User: An arginine on one helix of this target, a HEAT repeat domain-containing protein from Micromonospora, draws several side chains of a nanobody around it. What surrounds it?

Target: MTFPSLPPLRPGTHLTPEDGACLMELVSLIAGEPFSDHPRCTDPTLATIARVVNDALSDSSRQALVPLAGTLVGRAGDPARLAPRLVSTCLTVTQQRLPRPSRTLQRHLRRAVRRAAAQRQPRSAWIVRLTAWLYARGPAQQAITAMIMAVRRLPAKERDRALLQVFSAAVTVTYPAARRDWARRVQQPRSSERAPVVLGPRERMS

Starting nanobody: QVQLVESGGGLVQPGRSLRLSCAASGYTLKDELIAWYRQAPGKQRELVASILNEDLIAYADSVKGRFTISRDNGKNTVYLQMNSLKPEDTAVYYCNVPVENYWGQGTQVTVSS

Reply: That is Arg161, numbering each chain sequentially rather than by an antibody scheme. With Lys157 it forms a positive patch, beside a largely nonpolar helical surface that includes Ala64, Pro67, Leu68 and Leu164. All structures and binding outcomes here are computed, not measured. Each mutant is compared with the parent sequence, the best design so far.

User: The binder's Val99, in CDR3, rests against the target's Lys157, Asp160 and Arg161. Which way does predicted binding move with V99W?

Reply: Downward. No reliable pose emerges, perhaps because tryptophan is too bulky for the space.

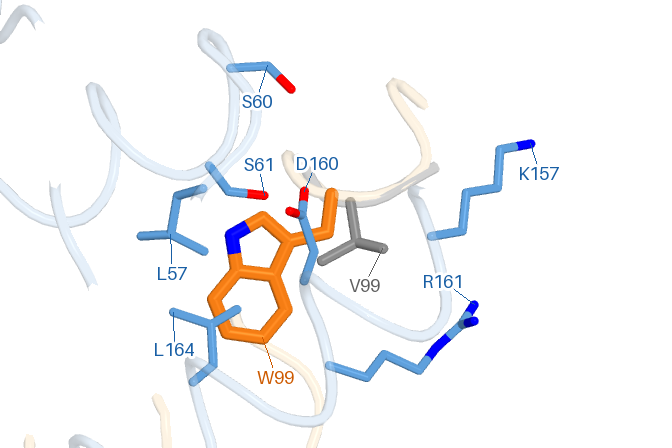
V99W overlaid on the parent's pose near Lys157, Asp160 and Arg161, with the old side chain gray, the new one orange and target residues blue. These views use one predicted model apiece and draw its polar contacts as dashes; only those that persist from model to model count as bonds in the text.

User: Leu33, in CDR1, contacts the target's Ala64 and Leu164. Is predicted binding preserved, improved or reduced by L33I?

Reply: Reduced, and the binder's placement becomes uncertain. Isoleucine is equally nonpolar but branches nearer the backbone, so shape probably matters.

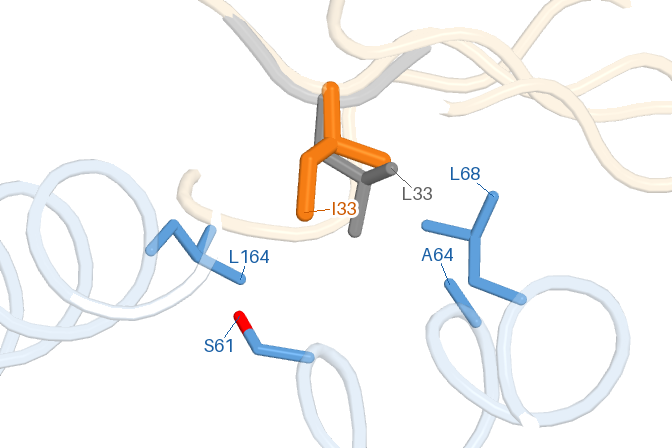
L33I overlaid on the parent's pose near Ala64 and Leu164.

User: Glu100, in CDR3, forms salt bridges with the target's Lys157 and Arg161. Is E100Q predicted to be beneficial, detrimental or neutral?

Reply: Strongly detrimental, with no dependable pose. Glutamine keeps the size but drops the charge, suggesting that charge pairing anchors this loop.

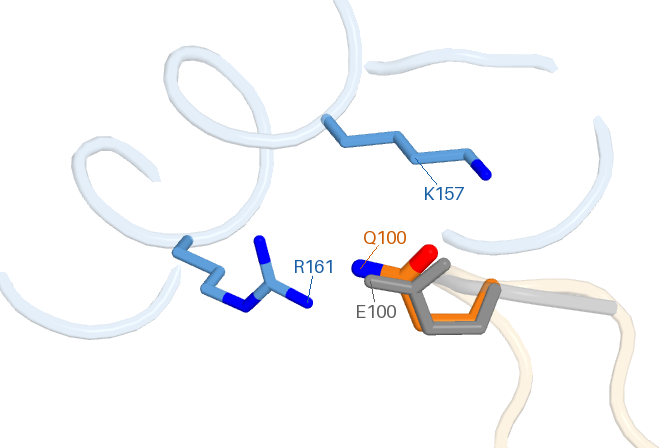
E100Q overlaid on the parent's pose beside Lys157 and Arg161.

User: Back at Val99, against the target's charged trio, would one expect V99I to bind less well than the parent sequence?

Reply: Yes, weaker binding is expected, and the pose is unresolved. Even one extra carbon may be too much.

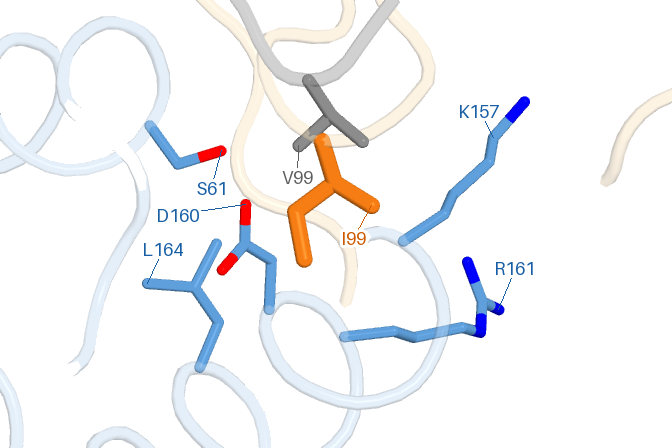
V99I near Lys157, Asp160 and Arg161.

User: Tyr59, in CDR2, only grazes the target's Pro67. Does Y59T reduce predicted binding?

Reply: No, it increases it, and Y59T joins the parent sequence. Threonine also just brushes Pro67, but the binder shifts and its Ser50 gains a hydrogen bond to the target's Ala64 backbone. The benefit may therefore be indirect.

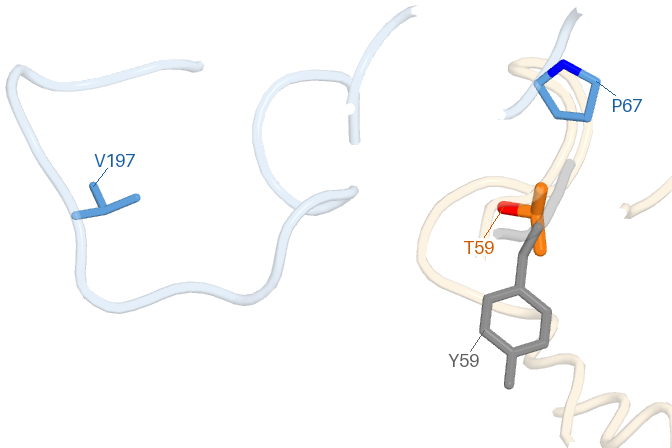
Y59T beside Pro67.

User: Asp55, in CDR2, lightly touches the target's Thr172. Where does D55Q take predicted binding?

Reply: Upward, so it is kept. The longer, neutral glutamine reaches the target's Tyr175, a plausible source of the gain. The binder's Leu47 also trades the target's Ala64 for Phe3, Ala58 meets Phe3 too, and Thr59 forms a backbone hydrogen bond with the target's Met1.

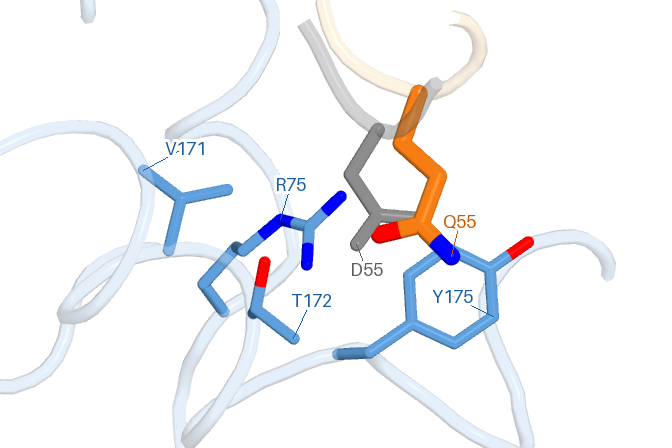
D55Q near Thr172 and Tyr175.

User: Ala58, in CDR2, sits against the target's Phe3, Pro67 and Leu68. Does A58D preserve, improve or reduce modelled binding?

Reply: It reduces it sharply, leaving no trustworthy pose. Burying a carboxylate among nonpolar side chains is likely costly.

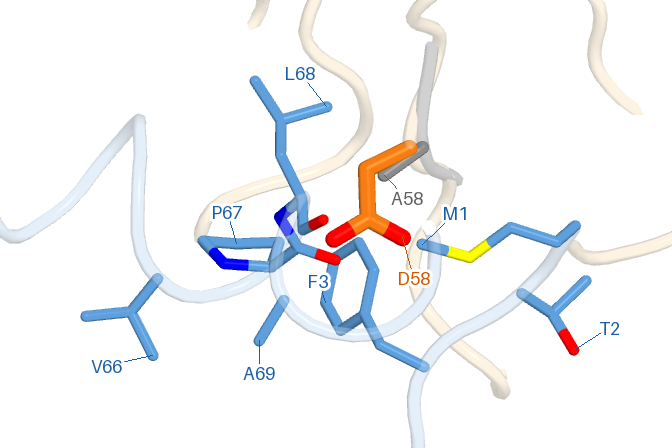
A58D overlaid on the parent's pose near Phe3, Pro67 and Leu68.

User: Glu32, in CDR1, makes a salt bridge with the target's Arg161. Which label suits the prediction for E32R: beneficial, detrimental or neutral?

Reply: Detrimental, by a wide margin, and the complex has no clear arrangement. Reversing the charge presumably turns attraction into repulsion.

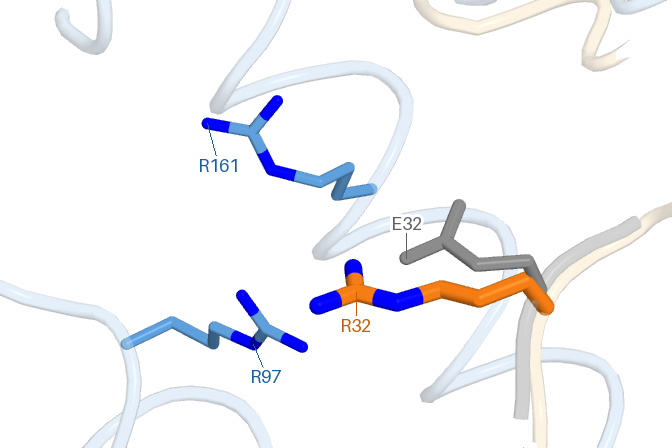
E32R beside Arg161.

User: Would one anticipate weaker binding from E32Q, at that same salt bridge?

Reply: Yes, though the predicted loss is smaller than with arginine. Gln32 hardly reaches the target's Arg161. The binder's Tyr27 and Val99 lose their contacts with that arginine, and Glu100 its packing on Lys157, although Leu52 gains the target's Leu68. The negative charge seems to organize this patch.

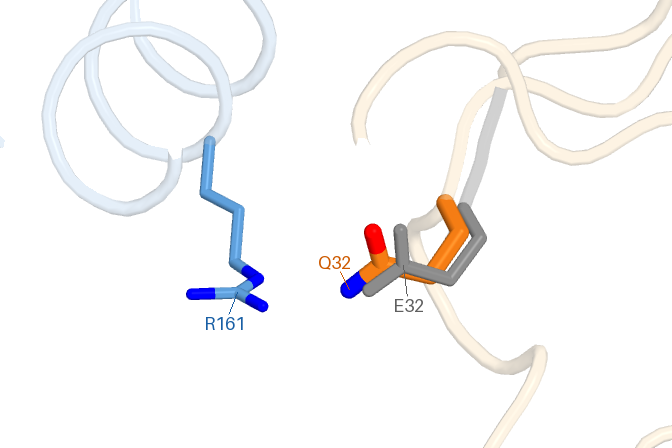
E32Q beside Arg161.

User: Asp31, in CDR1, hydrogen-bonds through its backbone to the target's Gln165. Does D31G lower predicted binding?

Reply: Yes, it does. Glycine holds no steady contact, the pose moves, and the contacts with the target's Met1 and Phe3 disappear. Glycine's flexibility may loosen the loop that presented the bond.

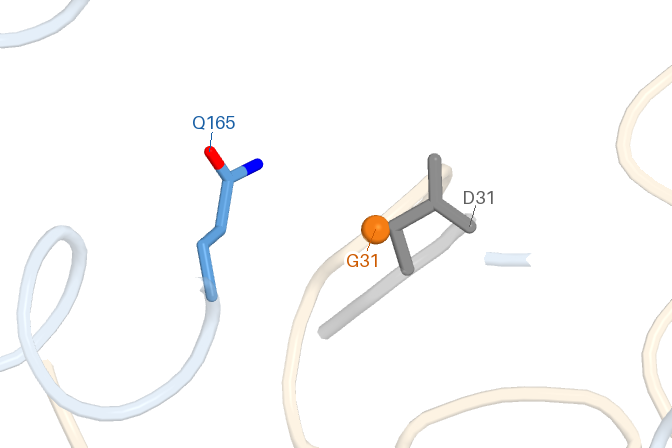
D31G near Gln165.

User: Ile57, in CDR2, skims the target's Met1, Leu68 and Thr71. In which direction does I57V move predicted binding?

Reply: Neither; it stays about level, and the parent sequence stands. Valine still skims Leu68 and Thr71. Contacts with the target's Met1 and Phe3 go, while the binder's Leu47 gains Ala64 and Ser50 gains Leu68, changes that may offset each other.

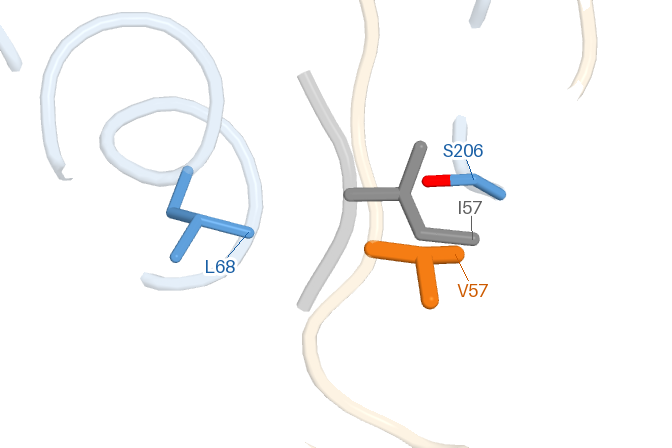
I57V near Leu68.

User: With V99A, again facing the target's Lys157, Asp160 and Arg161, is predicted binding preserved, improved or reduced?

Reply: Greatly reduced, without a credible pose. Alanine probably leaves a gap where isoleucine and tryptophan crowd, which points to a pocket sized for valine.

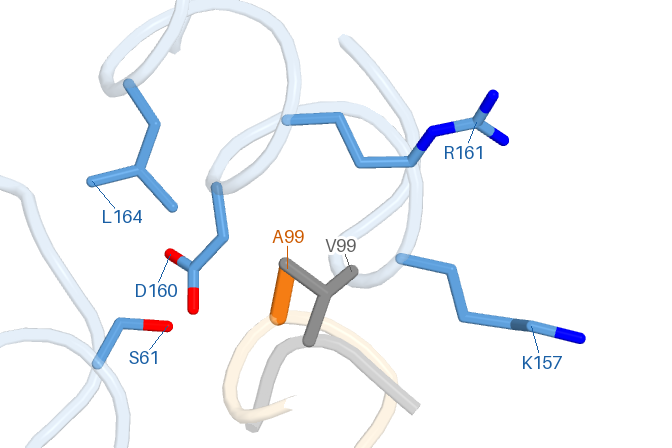
V99A near Lys157, Asp160 and Arg161.

User: Leu33 now contacts the target's Ser61, Ala64 and Leu164. Is L33Y beneficial, detrimental or neutral in the prediction?

Reply: Heavily detrimental. Tyrosine lies against Ala64 and hydrogen-bonds to its backbone, but gives up Ser61 and Leu164. The binder shifts, and despite some new packing elsewhere, Ser50 loses its bond to Ala64 and Ala58 leaves the target's Phe3 and Leu68. As with isoleucine, the shape appears to fit poorly.

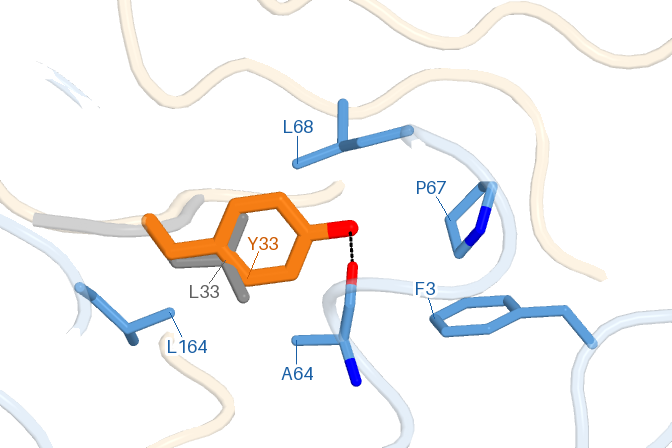
L33Y near Ala64 and Leu164, with the parent overlaid on the new pose.

User: Tyr27, in CDR1, hydrogen-bonds to the target's Arg161. Should one expect Y27R to bind less well than the parent sequence?

Reply: No, better binding is expected, and Y27R is carried forward. Arg27 packs against Arg161, bringing like charges close. Arginines can stack, and nearby acidic residues might soften the repulsion, but the contacts do not clearly explain the gain.

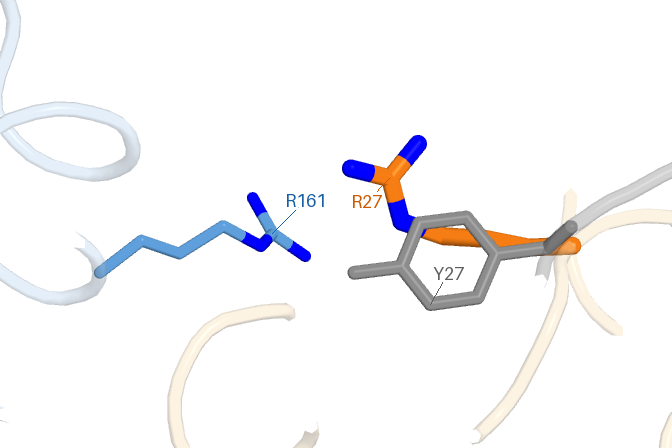
Y27R beside Arg161.

User: Does I57R reduce predicted binding, given Ile57's light touch on the target's Met1, Leu68 and Thr71?

Reply: No, it raises it, so I57R is retained. Arginine itself only grazes Leu68. The pose shifts, bringing the binder's Leu33 and Pro98 against the target's Ser61, and Ser50 against Pro67. That reseating may account for the improvement.

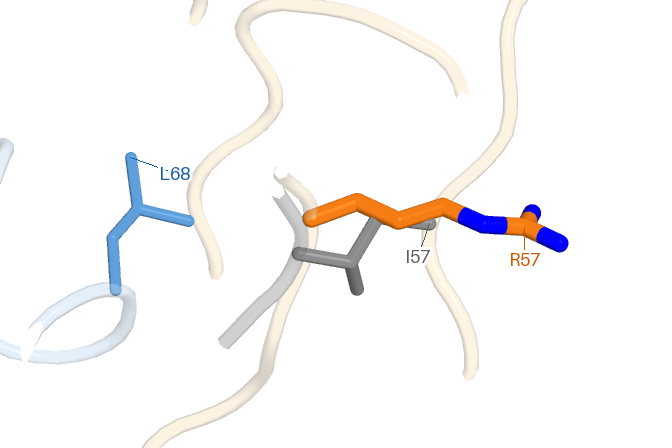
I57R near Leu68.

User: Pro98, in CDR3, nestles against the target's Ser60, Ser61 and Ala64, with a backbone hydrogen bond to Ser60. Which way does predicted binding go with P98R?

Reply: Steeply downward. Arginine keeps only Ala64, and the binder moves. Its Asn53 gains hydrogen bonds to the target's Ser168 and Thr172, but Asp31 loses its bond to Gln165 and Ser50 its bond to Ala64. Compact, rigid proline probably holds the loop in place.

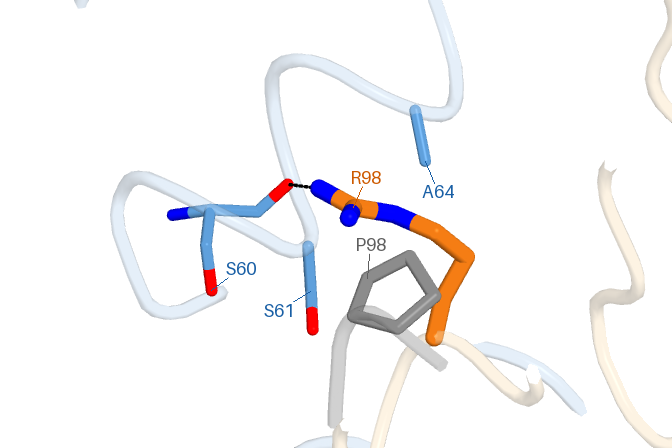
P98R near Ser60, Ser61 and Ala64.

User: Which design comes out best?

Reply: The one carrying Y27R, D55Q, I57R and Y59T. It is predicted to bind far better than the starting nanobody, with a confidently modelled interface.

Final sequence: QVQLVESGGGLVQPGRSLRLSCAASGRTLKDELIAWYRQAPGKQRELVASILNEQLRATADSVKGRFTISRDNGKNTVYLQMNSLKPEDTAVYYCNVPVENYWGQGTQVTVSS

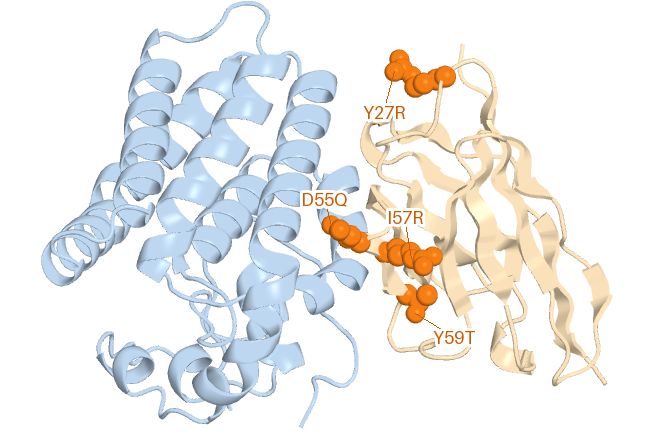
The whole final complex, with the target pale blue, the binder pale orange and the mutated side chains as orange spheres.

User: What does this target want from a binder?

Reply: The predictions favor negative charges at binder positions 32 and 100, facing the target's Arg161 and Lys157. They favor closely fitted nonpolar residues: Val99 at that charged patch, Leu33 against Ala64 and Leu164, Pro98 against Ser60 and Ser61, and small Ala58 against Pro67 and Leu68. Asp31 is preferred over glycine beside the target's Gln165. The binder's Leu47, Ser50, Leu52, Asn53 and Leu56 also carry contacts, though they are untested.

The predicted gains lie mostly at lightly engaged positions: glutamine at 55, reaching the target's Thr172 and Tyr175, arginine at 57 and threonine at 59. Arginine at 27 is also favored, for unclear reasons. The predictions argue against removing either salt-bridging charge, putting an acid at 58, or changing the size or shape of the side chains at 33, 98 and 99.